# Editing a nanobody against a bacterial acyl carrier protein

The starting design was a 112-residue nanobody modelled against a bacterial acyl carrier protein. Every structure and binding effect described here was computed, not measured.

Target sequence: MTDLKNELRSLIVEALRLNQPPESIPENNLTATLGLDSINSLELLILVEDHFKIRINDEDLSVALVDSLDVLSNYITGKLLLPSQDSGEAEVGAII

Starting nanobody: EVQLVESGGGLVQAGGSLRLSCVASGIPNISFGLAWYRQPPGNERDWVATIVYDKTAYADSVKGRFTVSRDNAKNTLYLQMNSLEPEDTATYYCWDHKGDIWGQGTLVTVSS

Computed backbone of the complex, before any changes:
Amino acid sequence: MTDLKNELRSLIVEALRLNQPPESIPENNLTATLGLDSINSLELLILVEDHFKIRINDEDLSVALVDSLDVLSNYITGKLLLPSQDSGEAEVGAII
Amino acid sequence: EVQLVESGGGLVQAGGSLRLSCVASGIPNISFGLAWYRQPPGNERDWVATIVYDKTAYADSVKGRFTVSRDNAKNTLYLQMNSLEPEDTATYYCWDHKGDIWGQGTLVTVSS
């Protein structure tokens, strides 16, 4: 899943306002390597939700979800593969 | 603006095959999630298949008979439909997840 991981590297650089190229973002140990805490991990996950147009479950919003590109990418693809659940839950006509 | 245009629909006998295409045009914002839906006459739109990067998923009713694929260089989504049944008769739509954009649909009629 190289293309997805490269997109995630770019989002990480953007979210954390890093002064380094996306390819320098490691595959694992992101919390220790990048100094992730609860605040900047949440900021990253909000950007992920907006970029991929998914909703991350409240119980999954954690530093652990962003510590590995494998874990995060598998989470994102799992949300995207089953669209009927997202479509039914995201009924945009609820107000209008 | 991104537009999706389906083609390849038509009349086919039961047991036959068709290949549908969905071409994205305009400024592409389709990067990771494309799907096929179908709407049988007088019914709601049903999910058929999804492709996300290198992963695919299928509705139980089409598993083993339909194959979704994508050619990123051509911005084209495909649906290979084999062993067609009269119950597969529907208007088939492609859908882009990120933009929430639908095509106009292509009619598939499977005669017994």
């Amino acid at each position: 899943m190289t293309d997805l991981k490269n997109e995630l590297r770019s989002l990480i650089v953007e979210a954390l306002r890093l002064n380094q190229p996306p390819e320098s973002i490691p595959e694992n140990n992101l919390t220790a390597t990048l100094g992730l805490d609860s605040i900047n991990s949440l900021e990253l996950l909000i950007l992920v939700e907006d970029h991929f147009k998914i909703r991350i479950n409240d119980e999954d919003l954690s530093v652990a979800l962003v510590d590995s590109l494998d874990v995060l990418s598998n989470y994102i693809t799992g949300k995207l593969l089953l669209p009927s659940q997202d479509s039914g839950e995201a009924e945009v006509g609820a107000i209008i | 603006e991104v537009q999706l245009v389906e083609s390849g629909g038509g009349l086919v006998q039961a047991g036959g095959s068709l290949r549908l295409s969905c071409v994205a045009s305009g400024i592409p914002n389709i990067s990771f999630g494309l799907a096929w839906y179908r709407q049988p006459p007088g019914n709601e739109r049903d999910w058929v298949a999804t492709i996300v990067y290198d992963k695919t998923a299928y509705a139980d009713s089409v598993k083993g008979r339909f194959t979704v694929s994508r050619d990123n260089a051509k911005n084209t989504l495909y649906l290979q439909m084999n062993s067609l049944e009269p119950e597969d008769t529907a208007t088939y739509y492609c859908w882009d997840h990120k933009g929430d954009i639908w095509g106009q649909g292509t009619l598939v009629t499977v005669s017994s």

Residues are numbered sequentially along each chain, not by antibody convention, and belong to the nanobody unless marked as the target's.

The nanobody sat on a largely helical surface. In CDR2, T50, V52, K55 and A57 gathered around target L81, while Y53 lay against target D3 and L4 and hydrogen-bonded to target E7. F32 of CDR1 touched target F52 and L80, and H97 of CDR3 hydrogen-bonded to the backbone of target F52 and K53. Framework W47 rested on target P83. This design served as the current lead when editing began.

## The hydrogen-bonding rings and their neighbours

Round 1 tested Y53S+H97N. In this variant, the predicted interaction with the target was greatly weakened. Two rings that supplied both packing and hydrogen bonds became smaller polar groups, and the nanobody could no longer be placed reliably. The shorter side chains may have failed to reach their partners.

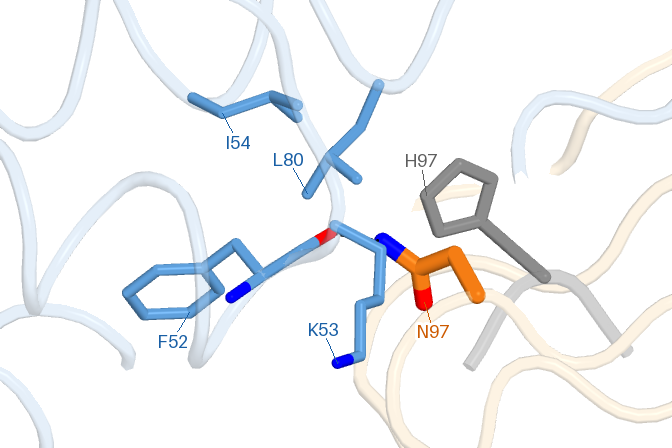
H97N beside target F52, K53 and L80, with the old side chain gray, the new one orange and the target blue. Here and below, any dashes link polar atoms that lie close in one sampled model; the text goes by what most predictions agree on, which may be fewer bonds.

In round 2, V52I+K55R made predicted binding much weaker. V52 had nestled against target L80 and L81, and K55 against target M1, T77 and L81. The variant had no dependable pose. Both edits kept the chemistry but added bulk, suggesting limited room at one or both sites.

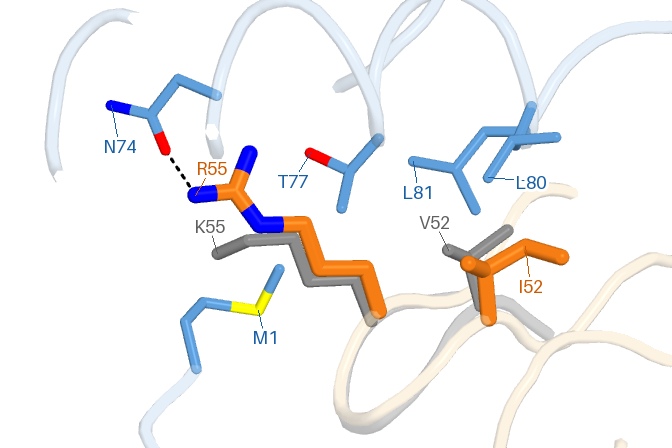
V52I+K55R with target M1, T77, L80 and L81.

Let's talk about D54V+H97W, round 3. It badly hurt predicted binding. D54 of CDR2 had touched target M1, and no trustworthy placement emerged to show what valine did instead. Tryptophan may have been unable to reproduce histidine's hydrogen bonds to the target backbone.

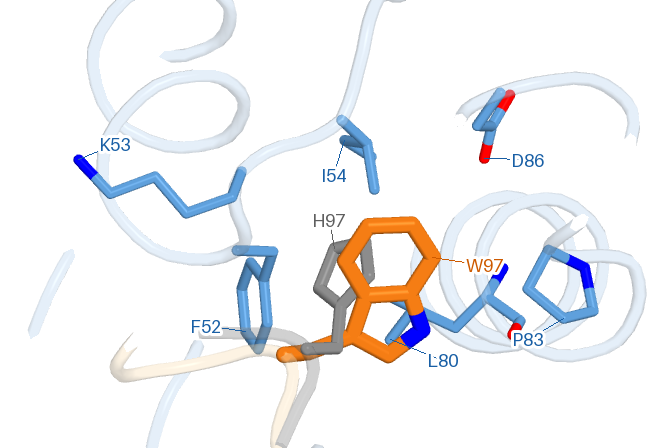
H97W laid onto the earlier pose, near target F52, K53 and L80.

Applied to the current lead in round 4, F32I+A57K was predicted to be roughly binding-neutral and was not kept. I32 still met target F52 and L80, and K57 still met target L81, so aliphatic carbon could apparently supply these contacts. As the pose shifted, K98 gained a hydrogen bond to the backbone of target H51, while K55 left target T77.

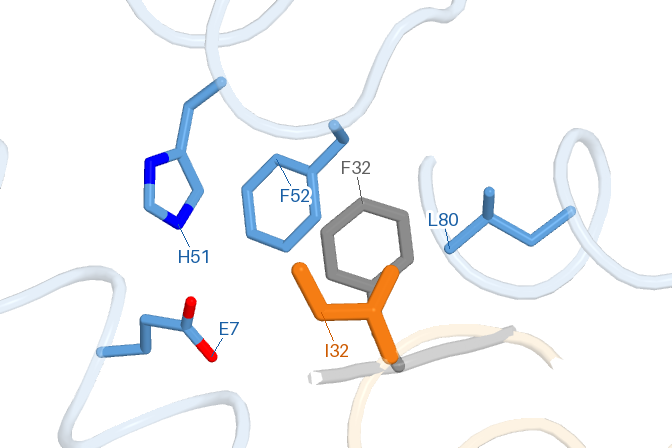
F32I near target F52 and L80, with the old binder laid onto the new pose.

## CDR2 and the surface around target L81

In round 5's T50Q+Y53R variant, the modelled interaction was severely weakened, leaving its geometry uncertain. Glutamine lengthened a compact side chain beside target L81. Arginine might seem suited to the acidic target D3 and E7, but it removed the aromatic ring that had also covered target L4.

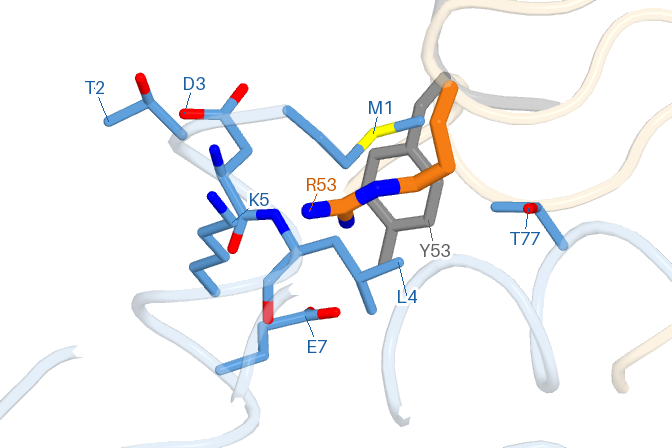
Y53R laid onto the earlier pose, beside target D3, L4 and E7.

Y53N+T56I made predicted binding weaker in round 6. N53 only grazed target T2, D3 and L4 and lacked the hydrogen bond to target E7. Position 56 in CDR2 skimmed target L81 both before and after. The nanobody shifted, taking F32 from target L80 to target D3, L4 and E7, perhaps into space the tyrosine had vacated.

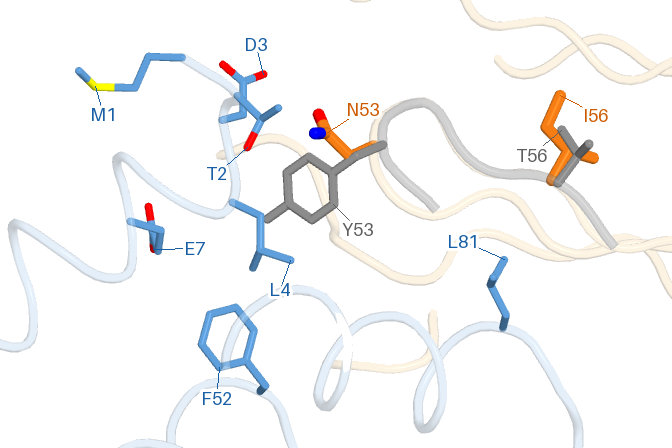
Y53N+T56I with target D3, L4, E7 and L81.

Round 7 brought T50S+D54N. It hardly changed predicted binding, so the current lead stayed. S50 remained against target L81 and hydrogen-bonded to its backbone, as a small hydroxyl side chain readily can. Meanwhile N54 only brushed target M1, and K55 lost target T77, possibly offsetting that bond.

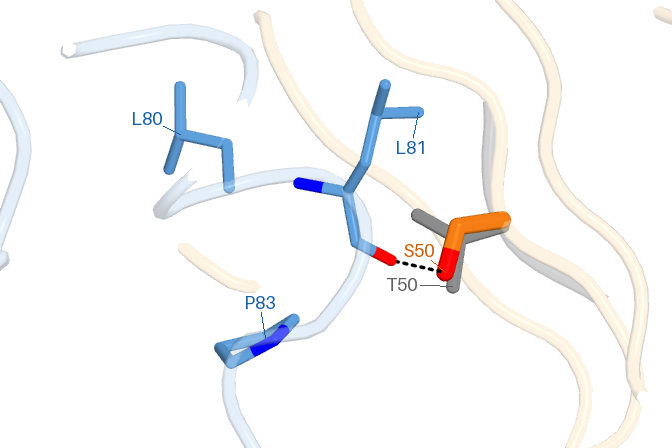
T50S beside target L80, L81 and P83.

Applied to the current lead in round 8, T50F+W95F strongly disfavored predicted binding, and no reliable pose resulted. Phenylalanine may have been too large for threonine's place beside target L81. W95 in CDR3 had made no lasting target contact, though replacing it could have disturbed the nanobody's own structure.

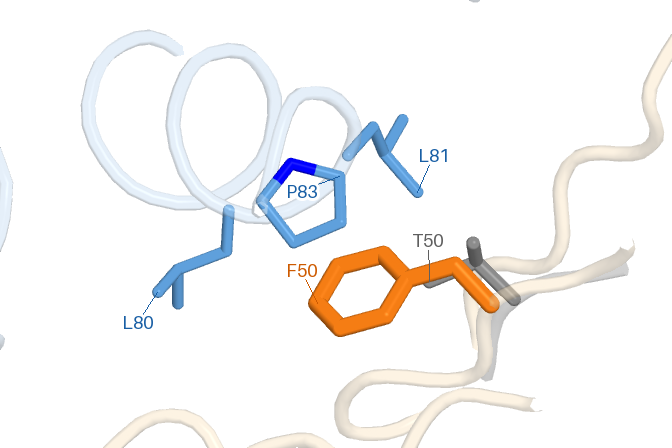
T50F beside target L80, L81 and P83.

In the D54L+H97I variant of round 9, the predicted interaction was weakened. L54 lost touch with target M1, and I97 only skimmed target L80. Isoleucine has no polar side-chain atoms, and histidine's bonds to the target backbone disappeared. In the shifted pose K98 hydrogen-bonded to the backbone of target H51, apparently too little compensation.

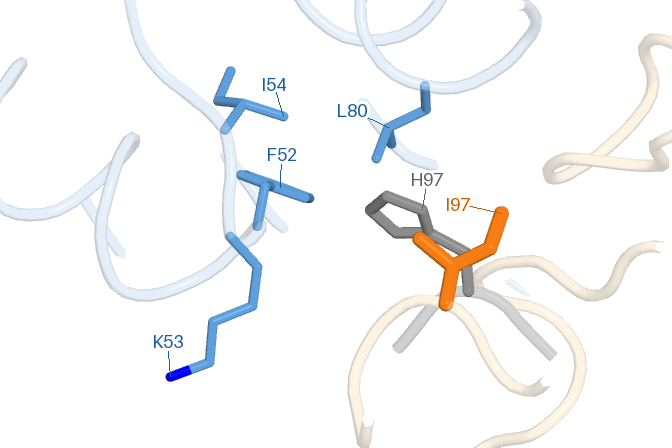
H97I with target F52, K53, I54 and L80.

S31G+V52L made computed binding weaker in round 10. Position 31 in CDR1 had no stable target contact in either form, while L52 kept target L80 and L81 and also reached target T77. These contacts did not explain the decline. Crowding by leucine or extra flexibility from glycine could have contributed.

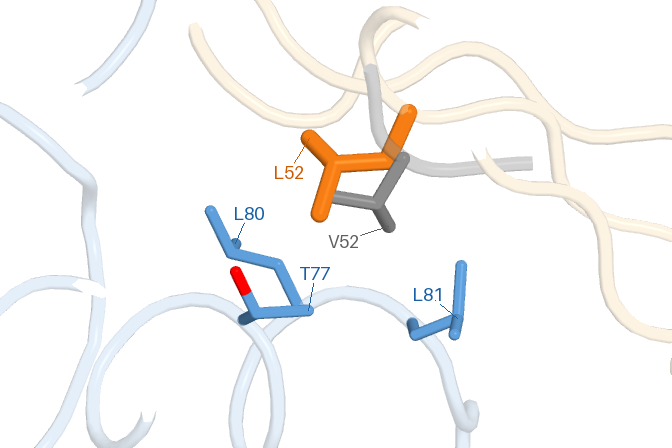
V52L against target T77, L80 and L81.

## CDR1 and the rim of the interface

Consider A57R+G99R, round 11. It left predicted binding about the same and was set aside. R57 lay against target L81 as alanine had, and position 99 in CDR3 still made no steady contact. As with lysine earlier, position 57 seemed to have room for a long, charged side chain.

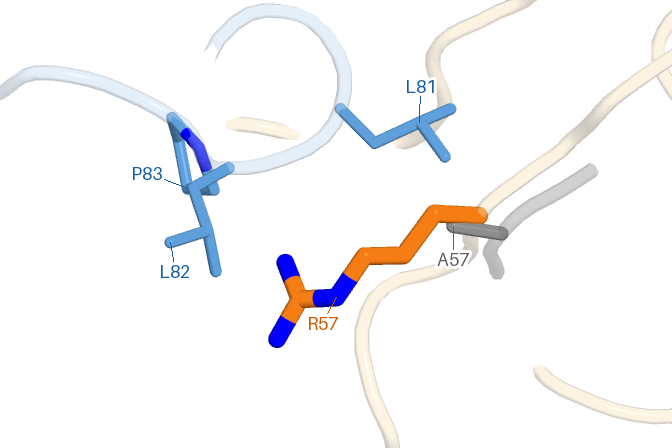
A57R near target L81, L82 and P83.

Applied in round 12 to the current lead, still the starting design, F32Y+Y53R heavily disfavored modelled binding. The edits added a hydroxyl to the ring beside target F52 and L80 and removed the tyrosine bonded to target E7. No credible pose emerged, but Y53R had now appeared in two large losses, making it the likelier cause.

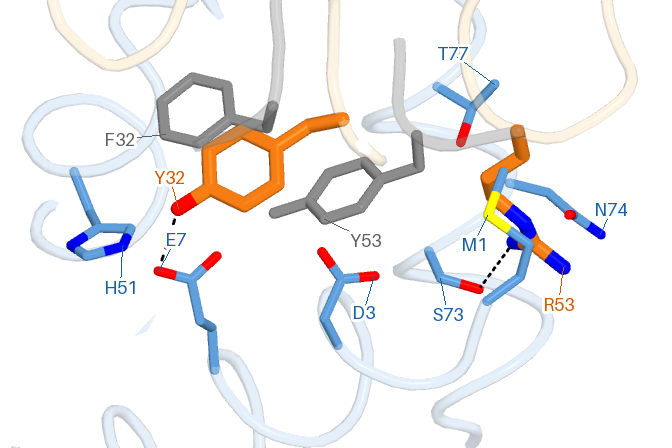
F32Y+Y53R with target M1, D3, E7, H51 and T77.

In round 13's N29K+G99H variant, the predicted interaction was strengthened, and this became the current lead. Neither position 29 in CDR1 nor position 99 in CDR3 touched the target consistently, before or after, so contacts offered no explanation. An effect on loop shape or overall charge was possible.

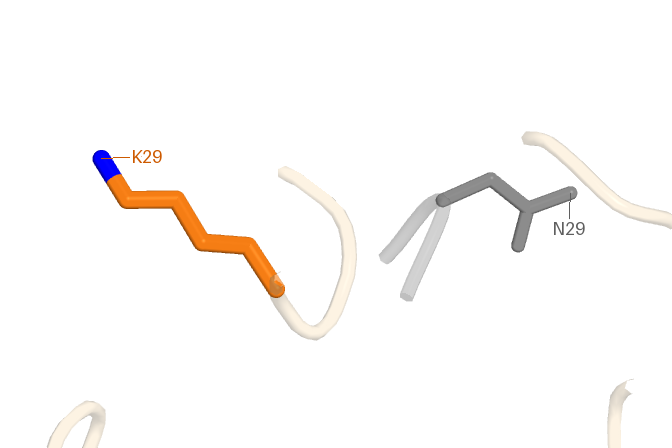
N29K with the old binder laid onto the new pose and no target residue close enough to draw.

I30L+G33A made predicted binding stronger in round 14, and both CDR1 edits were carried forward. Position 30 remained without a steady contact, but A33 now met target L80, which glycine had not. Placing a methyl group against this helical leucine plausibly improved hydrophobic packing, although an indirect contribution from L30 could not be excluded.

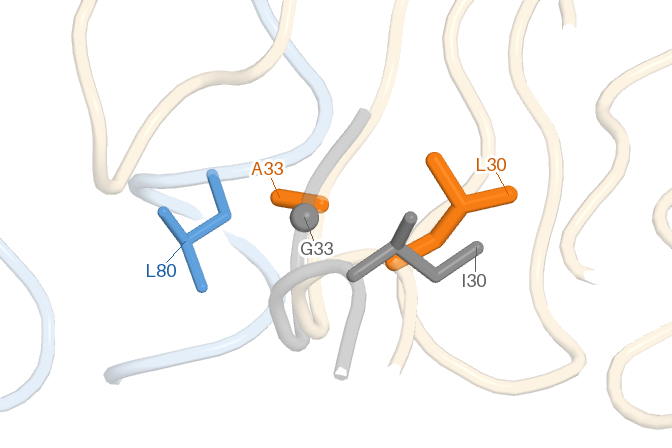
I30L+G33A with target L80.

## Where CDR1 and CDR2 meet target L80 and L81

Let's turn to F32Y+K55Q, round 15. It helped predicted binding and joined the current lead. In a shifted pose, Y32 kept the contacts with target F52 and L80 and added a hydrogen bond to the backbone of target F52. Q55 touched target M1 and L81 but not target T77. Tyrosine's combination of ring and hydroxyl may have suited this site, though neither edit was tested alone. F32Y had also been part of round 12's loss, a reminder that a pair's outcome is not a verdict on each member.

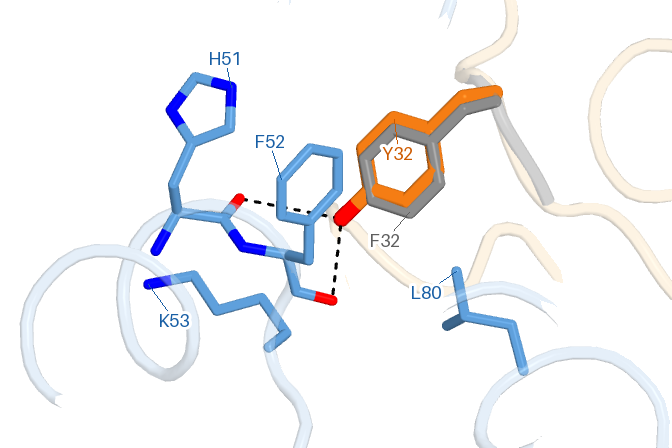
F32Y beside target H51, F52, K53 and L80.

Applied to the current lead in round 16, A33S+D54L sharply disfavored predicted binding and was dropped. The more polar S33 scarcely reached target L80. D54, which by now hydrogen-bonded to the backbone of target M1, became a leucine with no lasting contact. The pose moved, and Y32 lost its bond to target F52. Each site had arguably received the opposite of the chemistry it had been using.

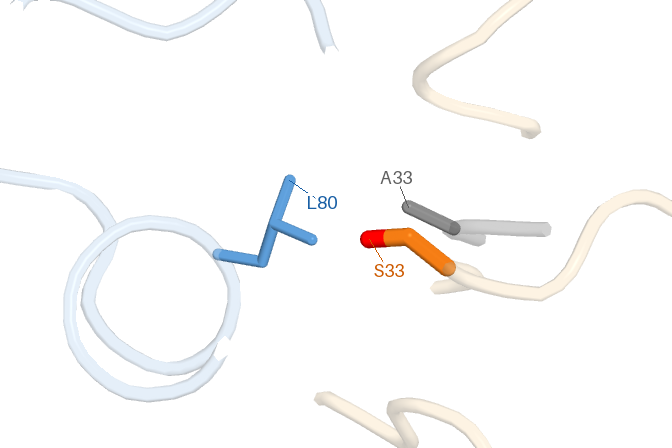
A33S beside target L80.

In round 17's T50N+Y53L variant, the predicted interaction was greatly weakened. T50 in the current lead hydrogen-bonded to the backbone of target L81, and N50 bonded to that of target L80 as well. L53, however, retained only target L4. As the nanobody shifted, Y32 gave up target L80 and its bond to target F52 to hydrogen-bond with target E7, which also formed a salt bridge with K98. These new polar contacts apparently could not replace the arrangement held with Y53.

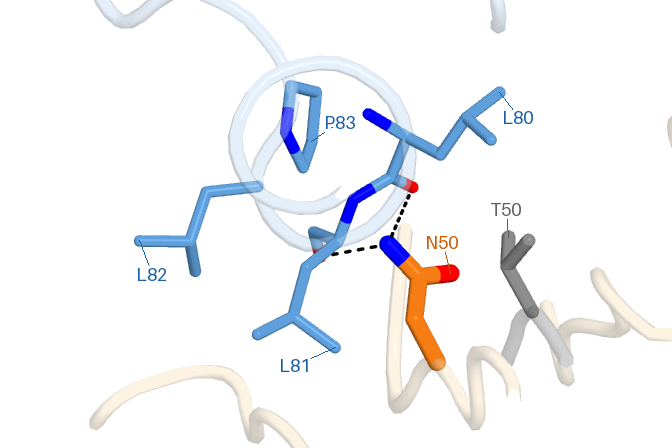
T50N with target L80, L81, L82 and P83.

## The interface as a whole

The best design came from round 15 and carried N29K+I30L+F32Y+G33A+K55Q+G99H. Its predicted binding was far better than that of the starting design, and its interface was modelled with confidence.

Final nanobody: EVQLVESGGGLVQAGGSLRLSCVASGIPKLSYALAWYRQPPGNERDWVATIVYDQTAYADSVKGRFTVSRDNAKNTLYLQMNSLEPEDTATYYCWDHKHDIWGQGTLVTVSS

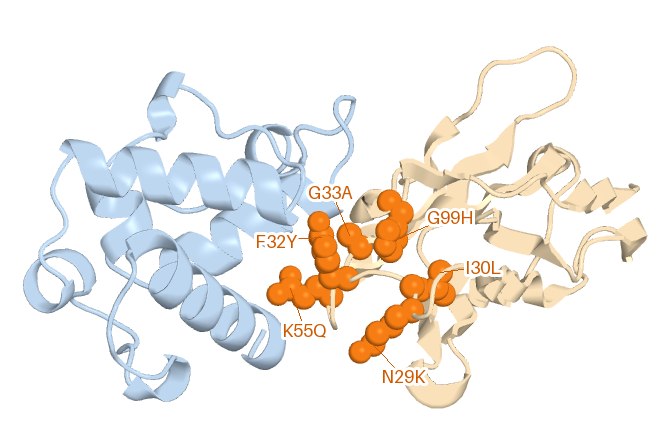
The whole final complex, with the target pale blue, the binder pale orange and side chains that differ from the start as orange spheres.

The predictions favored close packing around target L80 and L81, flanked by rings that also formed hydrogen bonds. That meant tyrosine at 53 for target D3, L4 and E7, histidine at 97 for the backbone of target F52 and K53, and tyrosine at 32 for target F52 and L80. Against the leucines, they favored compact side chains: alanine at 33, valine at 52, and threonine or serine at 50. Near target M1 they favored a small polar residue at 54 and accepted glutamine at 55, while W47 covered target L82 and P83. Position 57 tolerated long basic residues, and K29 with H99 helped without steady contact.

The predictions argued against replacing Y53 or H97, enlarging positions 50 or 52, making 54 hydrophobic, or making 33 polar. Because every edit came paired with another, each of these preferences remains an inference.